# Mutating a nanobody against a nitroreductase family oxidoreductase

The target is a nitroreductase family deazaflavin-dependent oxidoreductase from *Nocardioides* sp.

Target sequence: MGTDSVCYLTTTGRRSGRPHRIEIWFLERGDAVYLFSGGGERSDWVRNLQREPHVDLELPGRPSQRYSASVVKDADDGLRREMDVKYYATDPGEHITEWARDSTVVRLTPLA

Starting nanobody, numbered sequentially along the chain: EVQLVESGGGLVQAGGSLRLSCVASGISFRLKNIAWYRQPPGNERDWVATILKGGTSYADSVKGRFTVSRDNAKNTLYLQMNSLEPEDTATYYCWDQPRDIWGQGTLVTVSS

In silico complex, binder last:
């Protein structure tokens, strides 16, 4: 898995107000970018973006851009399978991993 | 069950060096996205360094001074820290991003 398989998310620290940059797995669909958290809403980055949903995202080889982030309640099985295939190299017809099934999904949409 | 245990922290003079270890158990350490973070006193955790199959990446504040490496046979991720400065004082953690699992942390104190 090479360096072009990750992006960098910057959220606003919910206590400090300072930017916090993390390296994270991602999946693009159209203009939207999807991020998965195995820790769900306990994750610092998820809690940060729930407080301040305007985030910066740097996709591989592209400049950082502003996005609006939200937790997705009803992410479809196809999305979860695509993410599973990208990072765990599962066949599309296999049972998805526990990670892909159980992760909280965050959708980022670009700000105009 | 996945566990991450950091070690190697301590008190060191400015300009000195220290090597941190992160030992993983309960998973194959041919690992997707375990990275180093640090939490300065009174602040949130910040990304420090990542090692992936395709290469390494570093926060700007540590480039040229810190080196991340891994030993898959020992399920261990390392952080070699050189030319330490007082602003490097922090608790250092490793993080398994997909599963959102943190180690307990190891304290590094850099004195002037």
């Amino acid at each position: 898995m090479g360096t072009d398989s990750v992006c960098y998310l910057t959220t606003t620290g919910r206590r400090s107000g300072r930017p916090h940059r993390i390296e994270i797995w991602f999946l693009e669909r159209g203009d939207a970018v999807y991020l998965f958290s195995g820790g769900g809403e306990r994750s610092d980055w998820v809690r940060n973006l729930q407080r301040e949903p305007h985030v910066d995202l740097e996709l591989p080889g592209r400049p950082s851009q502003r996005y609006s982030a939200s937790v997705v309640k009803d992410a479809d099985d196809g999305l979860r399978r695509e993410m599973d295939v990208k990072y765990y190299a599962t066949d599309p017809g296999e049972h998805i991993t526990e990670w892909a099934r159980d992760s909280t999904v965050v959708r980022l949409t670009p700000l105009a | 069950e996945v566990q991450l245990v950091e070690s190697g922290g301590g008190l060191v003079q400015a300009g000195g060096s220290l090597r941190l270890s992160c030992v993983a158990s309960g998973i194959s350490f041919r690992l997707k996205n375990i990275a180093w973070y640090r939490q300065p006193p009174g602040n949130e955790r910040d990304w420090v360094a990542t090692i992936l199959k395709g290469g390494t990446s570093y926060a700007d504040s540590v480039k040229g001074r810190f080196t991340v490496s891994r030993d898959n046979a020992k399920n261990t991720l390392y952080l070699q820290m050189n030319s330490l400065e007082p602003e490097d004082t922090a608790t250092y953690y490793c993080w398994d991003q997909p599963r959102d699992i943190w180690g307990q942390g190891t304290l590094v104190t850099v004195s002037s």

Every structure and outcome here is a computational prediction, not a measurement.

## 1. Tyrosine in place of Asp100

True or false: this mutant is predicted to bind less tightly than the current lead, the starting nanobody. True, it binds less tightly in the model.

Asp100, in the nanobody's CDR3, rests against the target's Gly39 and Ser43 and hydrogen-bonds to the serine. With tyrosine, no reliable bound structure emerges. A bulky, uncharged ring may be a poor match for this loop.

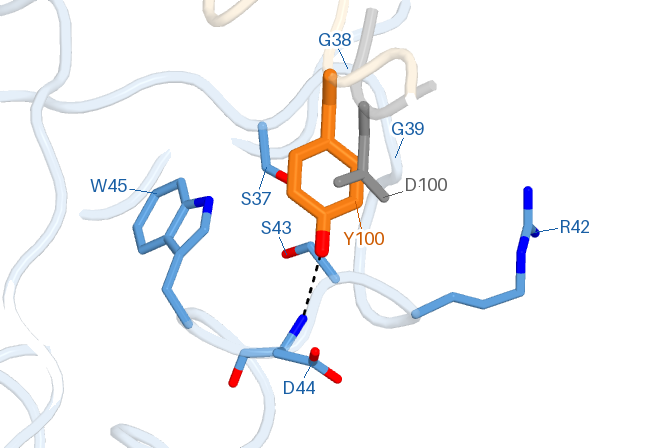
Tyrosine in place of Asp100 near the target's Gly39 and Ser43, with the old side chain gray, the new one orange and target residues blue. The close-ups each come from a single predicted structure, whose polar contacts are dashed; only those that persist from model to model count as bonds in the text.

## 2. Valine in place of Ser57

Does valine at this CDR2 position outperform the current lead? No, its predicted binding is weaker.

Ser57 hydrogen-bonds to the target's Tyr8. Valine cannot, and the mutant's placement becomes uncertain. The lost bond might contribute, but so might the branched, greasy side chain replacing it.

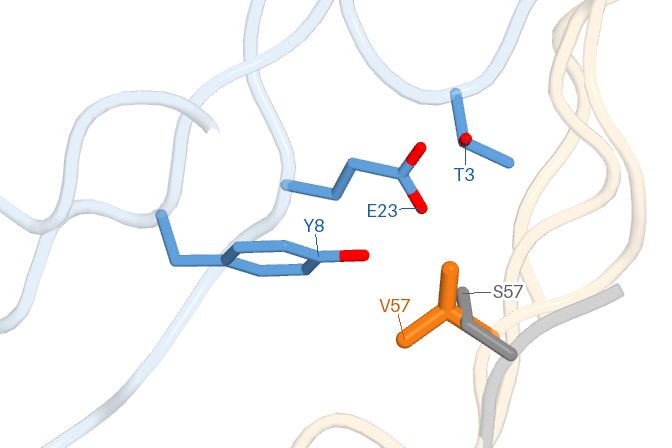
Valine in place of Ser57, overlaid on the lead's pose, near the target's Tyr8 and Glu23.

## 3. Tyrosine in place of Thr50

Is this mutant expected to bind worse than the current lead? Yes, it is worse.

Thr50 in CDR2 touches and hydrogen-bonds to Glu23, on a target strand. Tyrosine also has a hydroxyl, but holds it much farther out, probably too far for this spot. The model finds no convincing fit.

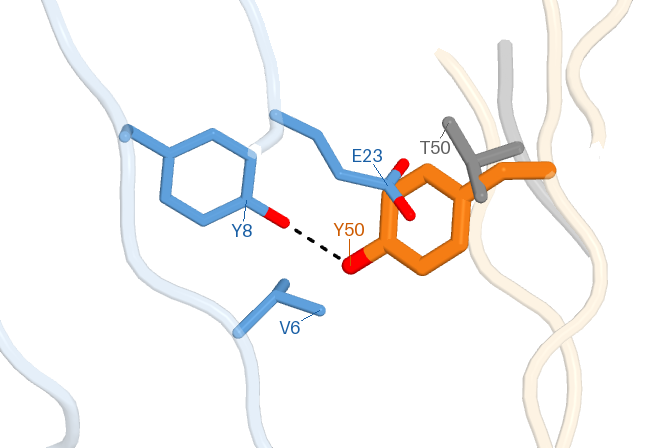
Tyrosine in place of Thr50 beside the target's Val6, Tyr8 and Glu23.

## 4. Asparagine in place of Gly54

If this CDR2 mutation were the only difference from the current lead, would predicted binding stay the same? Yes, roughly, so the lead keeps its glycine.

Gly54 only grazes the target's Gly2 and Thr3, and asparagine makes no lasting contact. The nanobody's Ser57 also loses its hydrogen bond to the target's Tyr8, suggesting that this bond is dispensable.

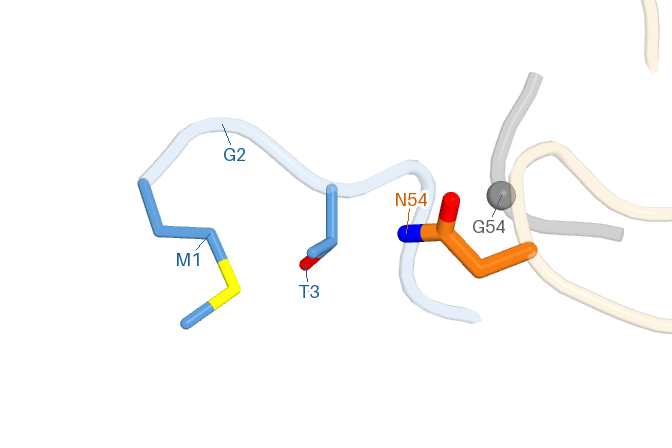
Asparagine in place of Gly54 near the target's Met1, Gly2 and Thr3.

## 5. Serine in place of Asp100

What would you expect serine here to do to binding, if anything? The prediction is that it weakens it greatly.

Aspartate's contacts with the target's Gly39 and Ser43 give way to an unresolved interface. Since small serine and large tyrosine both lose ground, bulk alone cannot be the explanation. Aspartate's charge or particular shape probably matters.

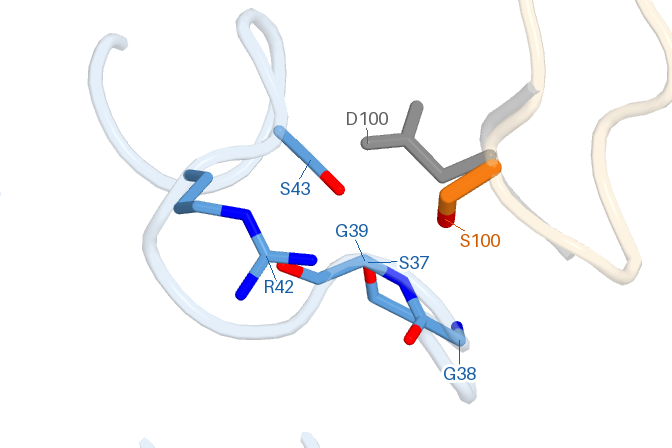
Serine in place of Asp100, overlaid on the lead's pose, near the target's Gly39, Arg42 and Ser43.

## 6. Lysine in place of Gln97

Suppose lysine goes into this CDR3 position. What happens to binding? It is predicted to weaken.

Gln97 lies against the target's Ile24 and hydrogen-bonds to the backbone of Trp25 and Phe36. Its amide can both donate and accept hydrogen bonds, whereas lysine only donates and adds a charge. That mismatch may be why the mutant has no dependable pose.

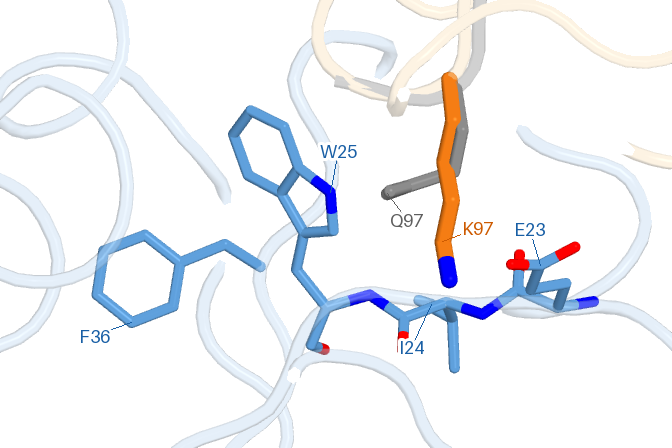
Lysine in place of Gln97, overlaid on the lead's pose, by the target's Ile24, Trp25 and Phe36.

## 7. Alanine in place of Leu52

True or false: this mutant is modelled to bind less tightly than the current lead. True, it falls behind.

Leu52 in CDR2 leans on the target's Val6. Alanine's lone methyl group may be too short to keep that contact, and the model cannot place the mutant with confidence.

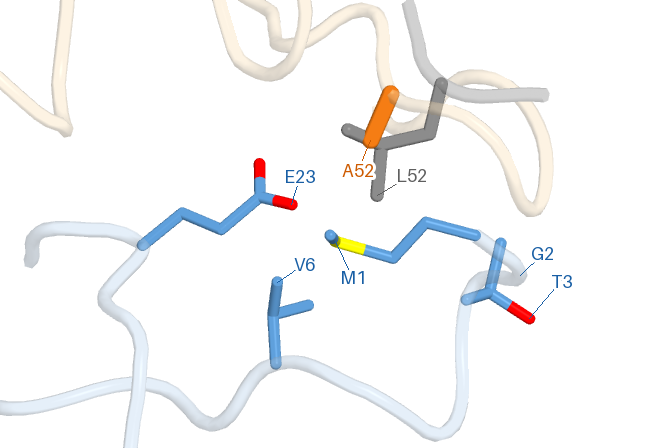
Alanine in place of Leu52, overlaid on the lead's pose, near the target's Val6 and Glu23.

## 8. Aspartate in place of Lys53

Does this charge reversal in CDR2 outperform the current lead? No, it is predicted to underperform.

Lys53 has no steady partner on the target, yet aspartate leaves the binding mode uncertain. The contacts do not explain this result.

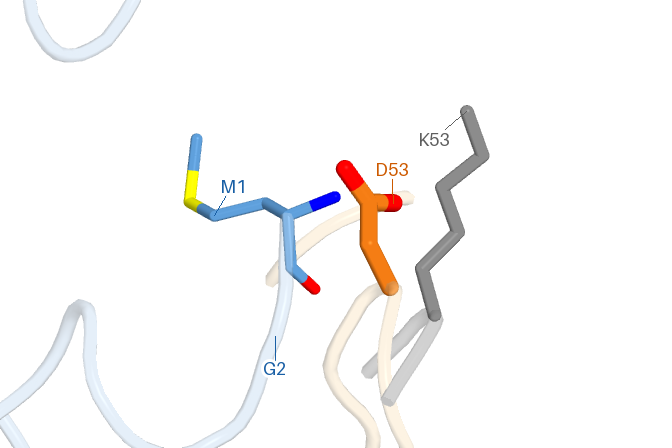
Aspartate in place of Lys53, overlaid on the lead's pose, near the target's Met1 and Gly2.

## 9. Leucine in place of Asn33

Is this CDR1 mutant worse at binding than the current lead? No, it is predicted to be better, and it becomes the new lead.

Asn33 touches only the target's Trp25. Leucine keeps that contact and adds Val6, Glu23 and Ile24, a largely nonpolar patch that plausibly suits a hydrocarbon better than an amide. Elsewhere, the nanobody's Tyr37 now meets the target's Glu23, and its Lys53 makes a backbone hydrogen bond to the target's Asp4.

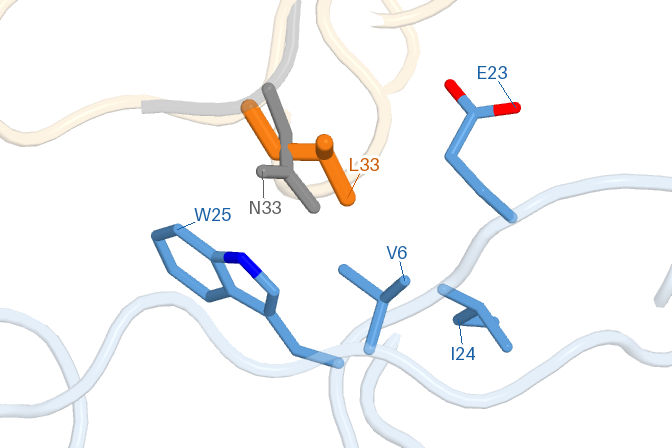
Leucine in place of Asn33 among the target's Val6, Glu23, Ile24 and Trp25.

## 10. Serine in place of Pro98

With only this CDR3 mutation added to the current lead, would predicted binding hold steady? No, it would drop sharply.

Pro98 nestles against the target's Trp25 and Trp99, while its backbone hydrogen-bonds to Trp99 and to the backbone of Gly38. Serine yields no trustworthy complex. Proline's ring probably both fits the tryptophans and holds the loop in shape for those bonds.

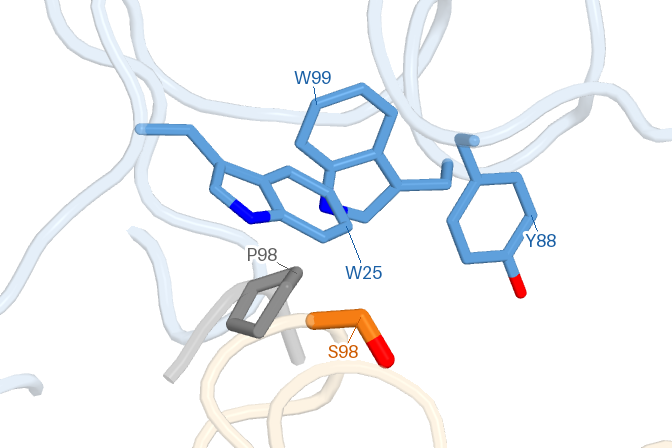
Serine in place of Pro98 near the target's Trp25, Tyr88 and Trp99.

## 11. Serine in place of Asp100, alongside Leu33

What would you expect this mutation to do now that the lead carries Leu33? Again, predicted binding is far weaker.

Without aspartate against the target's Gly39 and Ser43, the model once more fails to settle on an interface. The extra packing in CDR1 apparently cannot compensate.

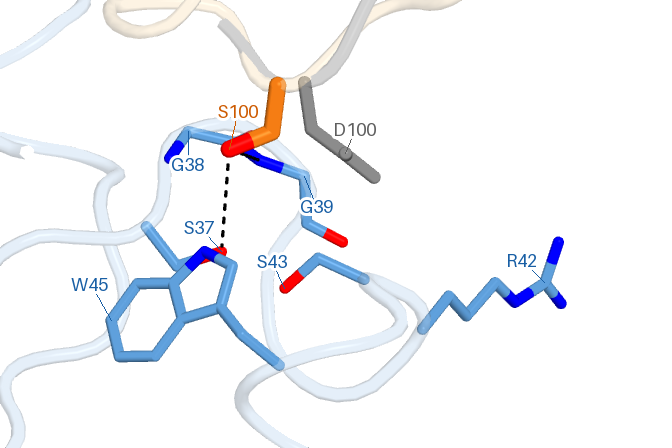
Serine in place of Asp100 beside the target's Gly39, Arg42 and Ser43.

## 12. Proline in place of Leu33

Suppose proline takes this CDR1 position. How does binding respond? It is expected to weaken severely.

Leucine spans the target's Val6, Glu23, Ile24 and Trp25, while the proline mutant has no clear docking position. Proline is also nonpolar, but it has less reach, restricts the backbone and removes a backbone hydrogen-bond donor. Any of these could be responsible.

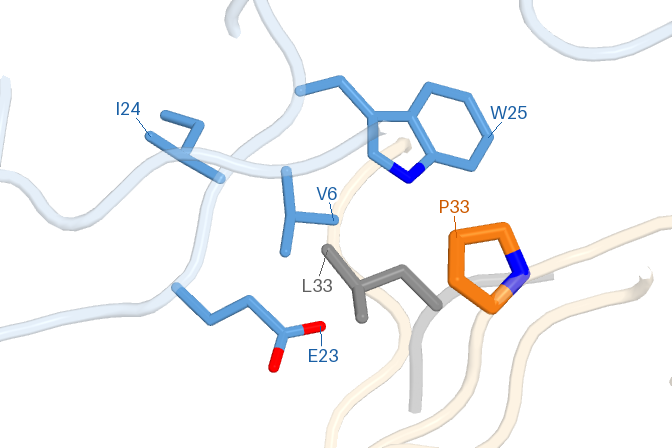
Proline in place of Leu33 near the target's Val6, Glu23, Ile24 and Trp25.

## 13. Arginine in place of Leu31

True or false: this CDR1 mutant is predicted to bind less tightly than the current lead. False; it binds far more tightly in the model and takes over as lead, keeping Leu33.

Leu31 merely brushes the target's Trp25, Tyr87 and Tyr88. Arginine lies against Tyr88, in a helix, and hydrogen-bonds to its backbone. Its length and hydrogen-donating tip seem to turn a loose contact into an anchor.

The gain comes despite two lost hydrogen bonds, from the nanobody's Lys53 to the target's Asp4 and from its Asp100 to the target's Ser43. Asp100's value therefore probably goes beyond that bond.

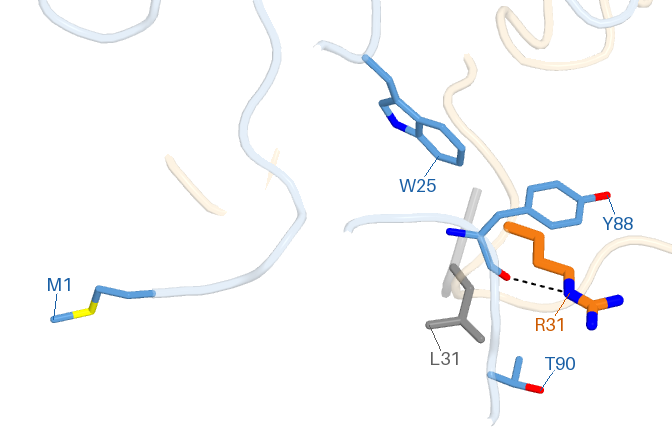
Arginine in place of Leu31 near the target's Trp25, Tyr88 and Thr90.

## 14. Leucine in place of Pro98

Does leucine here outperform the current lead? No, its computed binding is much weaker.

Leucine could in principle pack against the target's Trp25 and Trp99 as proline does, yet no credible pose appears. Being hydrophobic seems insufficient without proline's compact shape and constrained backbone.

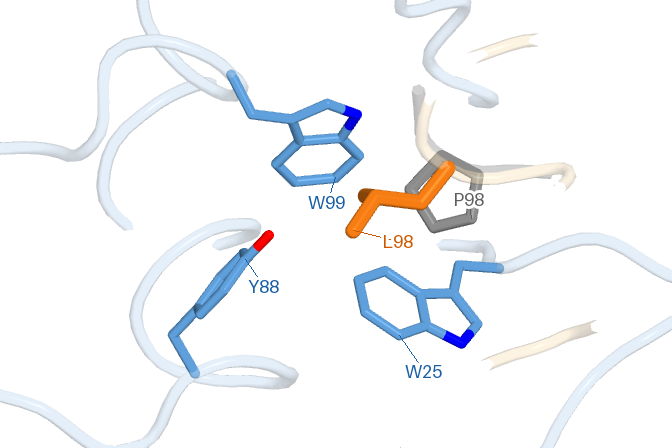
Leucine in place of Pro98 near the target's Trp25, Tyr88 and Trp99.

## 15. Serine in place of Thr50

Is this mutant predicted to bind worse than the current lead? No, it is about equivalent, and the lead keeps threonine.

Serine preserves the hydrogen bond to the target's Glu23 but gives up the packing. The nanobody's Ala35 and Tyr37 also stop packing there, and Tyr37 shifts its hydrogen bond to Glu23's backbone. Meanwhile, the nanobody's Glu44 gains contact with the target's Gly13 and a hydrogen bond to the backbone of Arg14. Given the tyrosine result, a short side chain with a hydroxyl seems to be what position 50 needs.

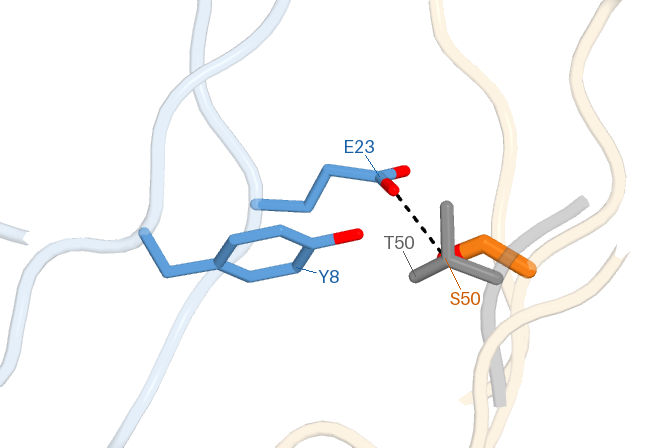
Serine in place of Thr50 beside the target's Tyr8 and Glu23.

## 16. Threonine in place of Leu52

If this were the only change to the current lead, would predicted binding remain the same? No, it would increase, and Thr52 joins Arg31 and Leu33 in the lead.

Both leucine and threonine sit against the target's Val6, so the contacts do not account for the gain. Threonine may offer enough bulk where alanine did not, while being more comfortable than leucine near solvent.

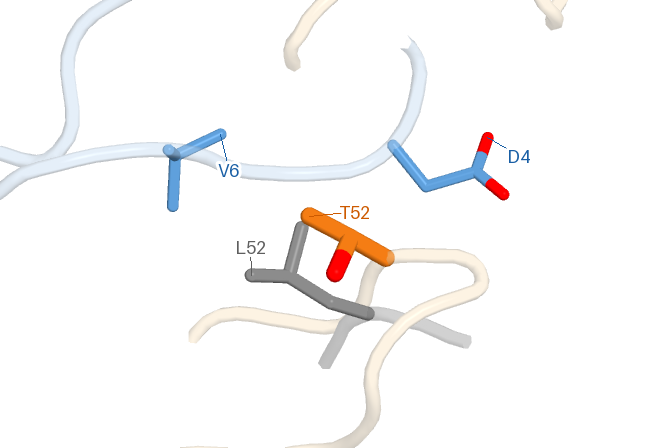
Threonine in place of Leu52 near the target's Asp4 and Val6.

## 17. Glycine in place of Pro98

What would you expect glycine here to do to binding? In the prediction, it weakens it drastically, and proline stays.

Glycine has no side chain to offer the target's Trp25 and Trp99, and its flexibility probably loosens the backbone that bonds to Gly38 and Trp99. As with serine and leucine, the complex cannot be modelled reliably.

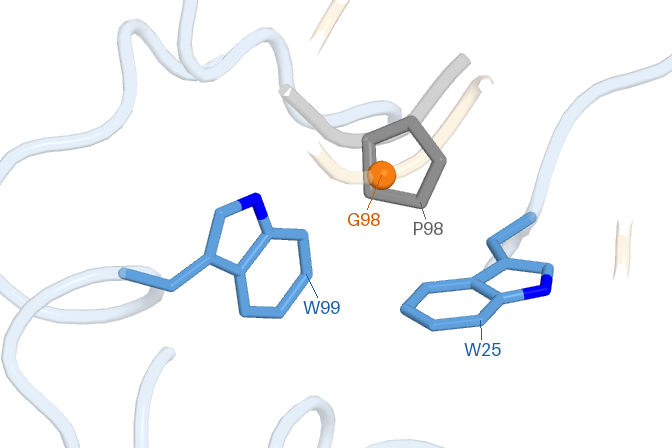
Glycine in place of Pro98, overlaid on the lead's pose, near the target's Trp25 and Trp99.

## What the predictions favor

The best design has arginine in place of Leu31, leucine in place of Asn33 and threonine in place of Leu52. Its interface is modelled with confidence, and its predicted binding is far better than the starting nanobody's.

Final sequence: EVQLVESGGGLVQAGGSLRLSCVASGISFRRKLIAWYRQPPGNERDWVATITKGGTSYADSVKGRFTVSRDNAKNTLYLQMNSLEPEDTATYYCWDQPRDIWGQGTLVTVSS

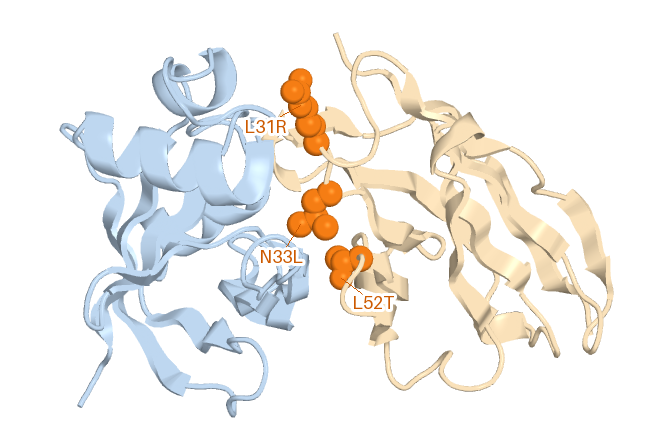
The final complex, with the target pale blue, the nanobody pale orange and side chains that differ from the start as orange spheres.

In CDR1, the predictions favor arginine at 31, which in the final model packs against and hydrogen-bonds to the target's Tyr88 and Thr90. Position 33 suits leucine, covering the target's patch from Val6 to Trp25. In CDR2, they favor a small hydroxyl side chain at 50 for the target's Glu23, and threonine at 52 against its Val6.

CDR3 is best left alone, with Gln97 bonding to the target's backbone, Pro98 against its two tryptophans and Asp100 on its Gly39–Ser43 loop. Untested positions also carry the modelled interface: the nanobody's aromatic Tyr37, Trp47 and Trp95 provide packing, its Arg99 meets the target's Tyr88, and its acidic Glu44 and Asp46 form salt bridges with the target's Arg18.

The changes to avoid in the nanobody are proline at 33, a large ring at 50, alanine at 52, aspartate at 53, valine at 57, lysine at 97 and, above all, giving up Pro98 or Asp100.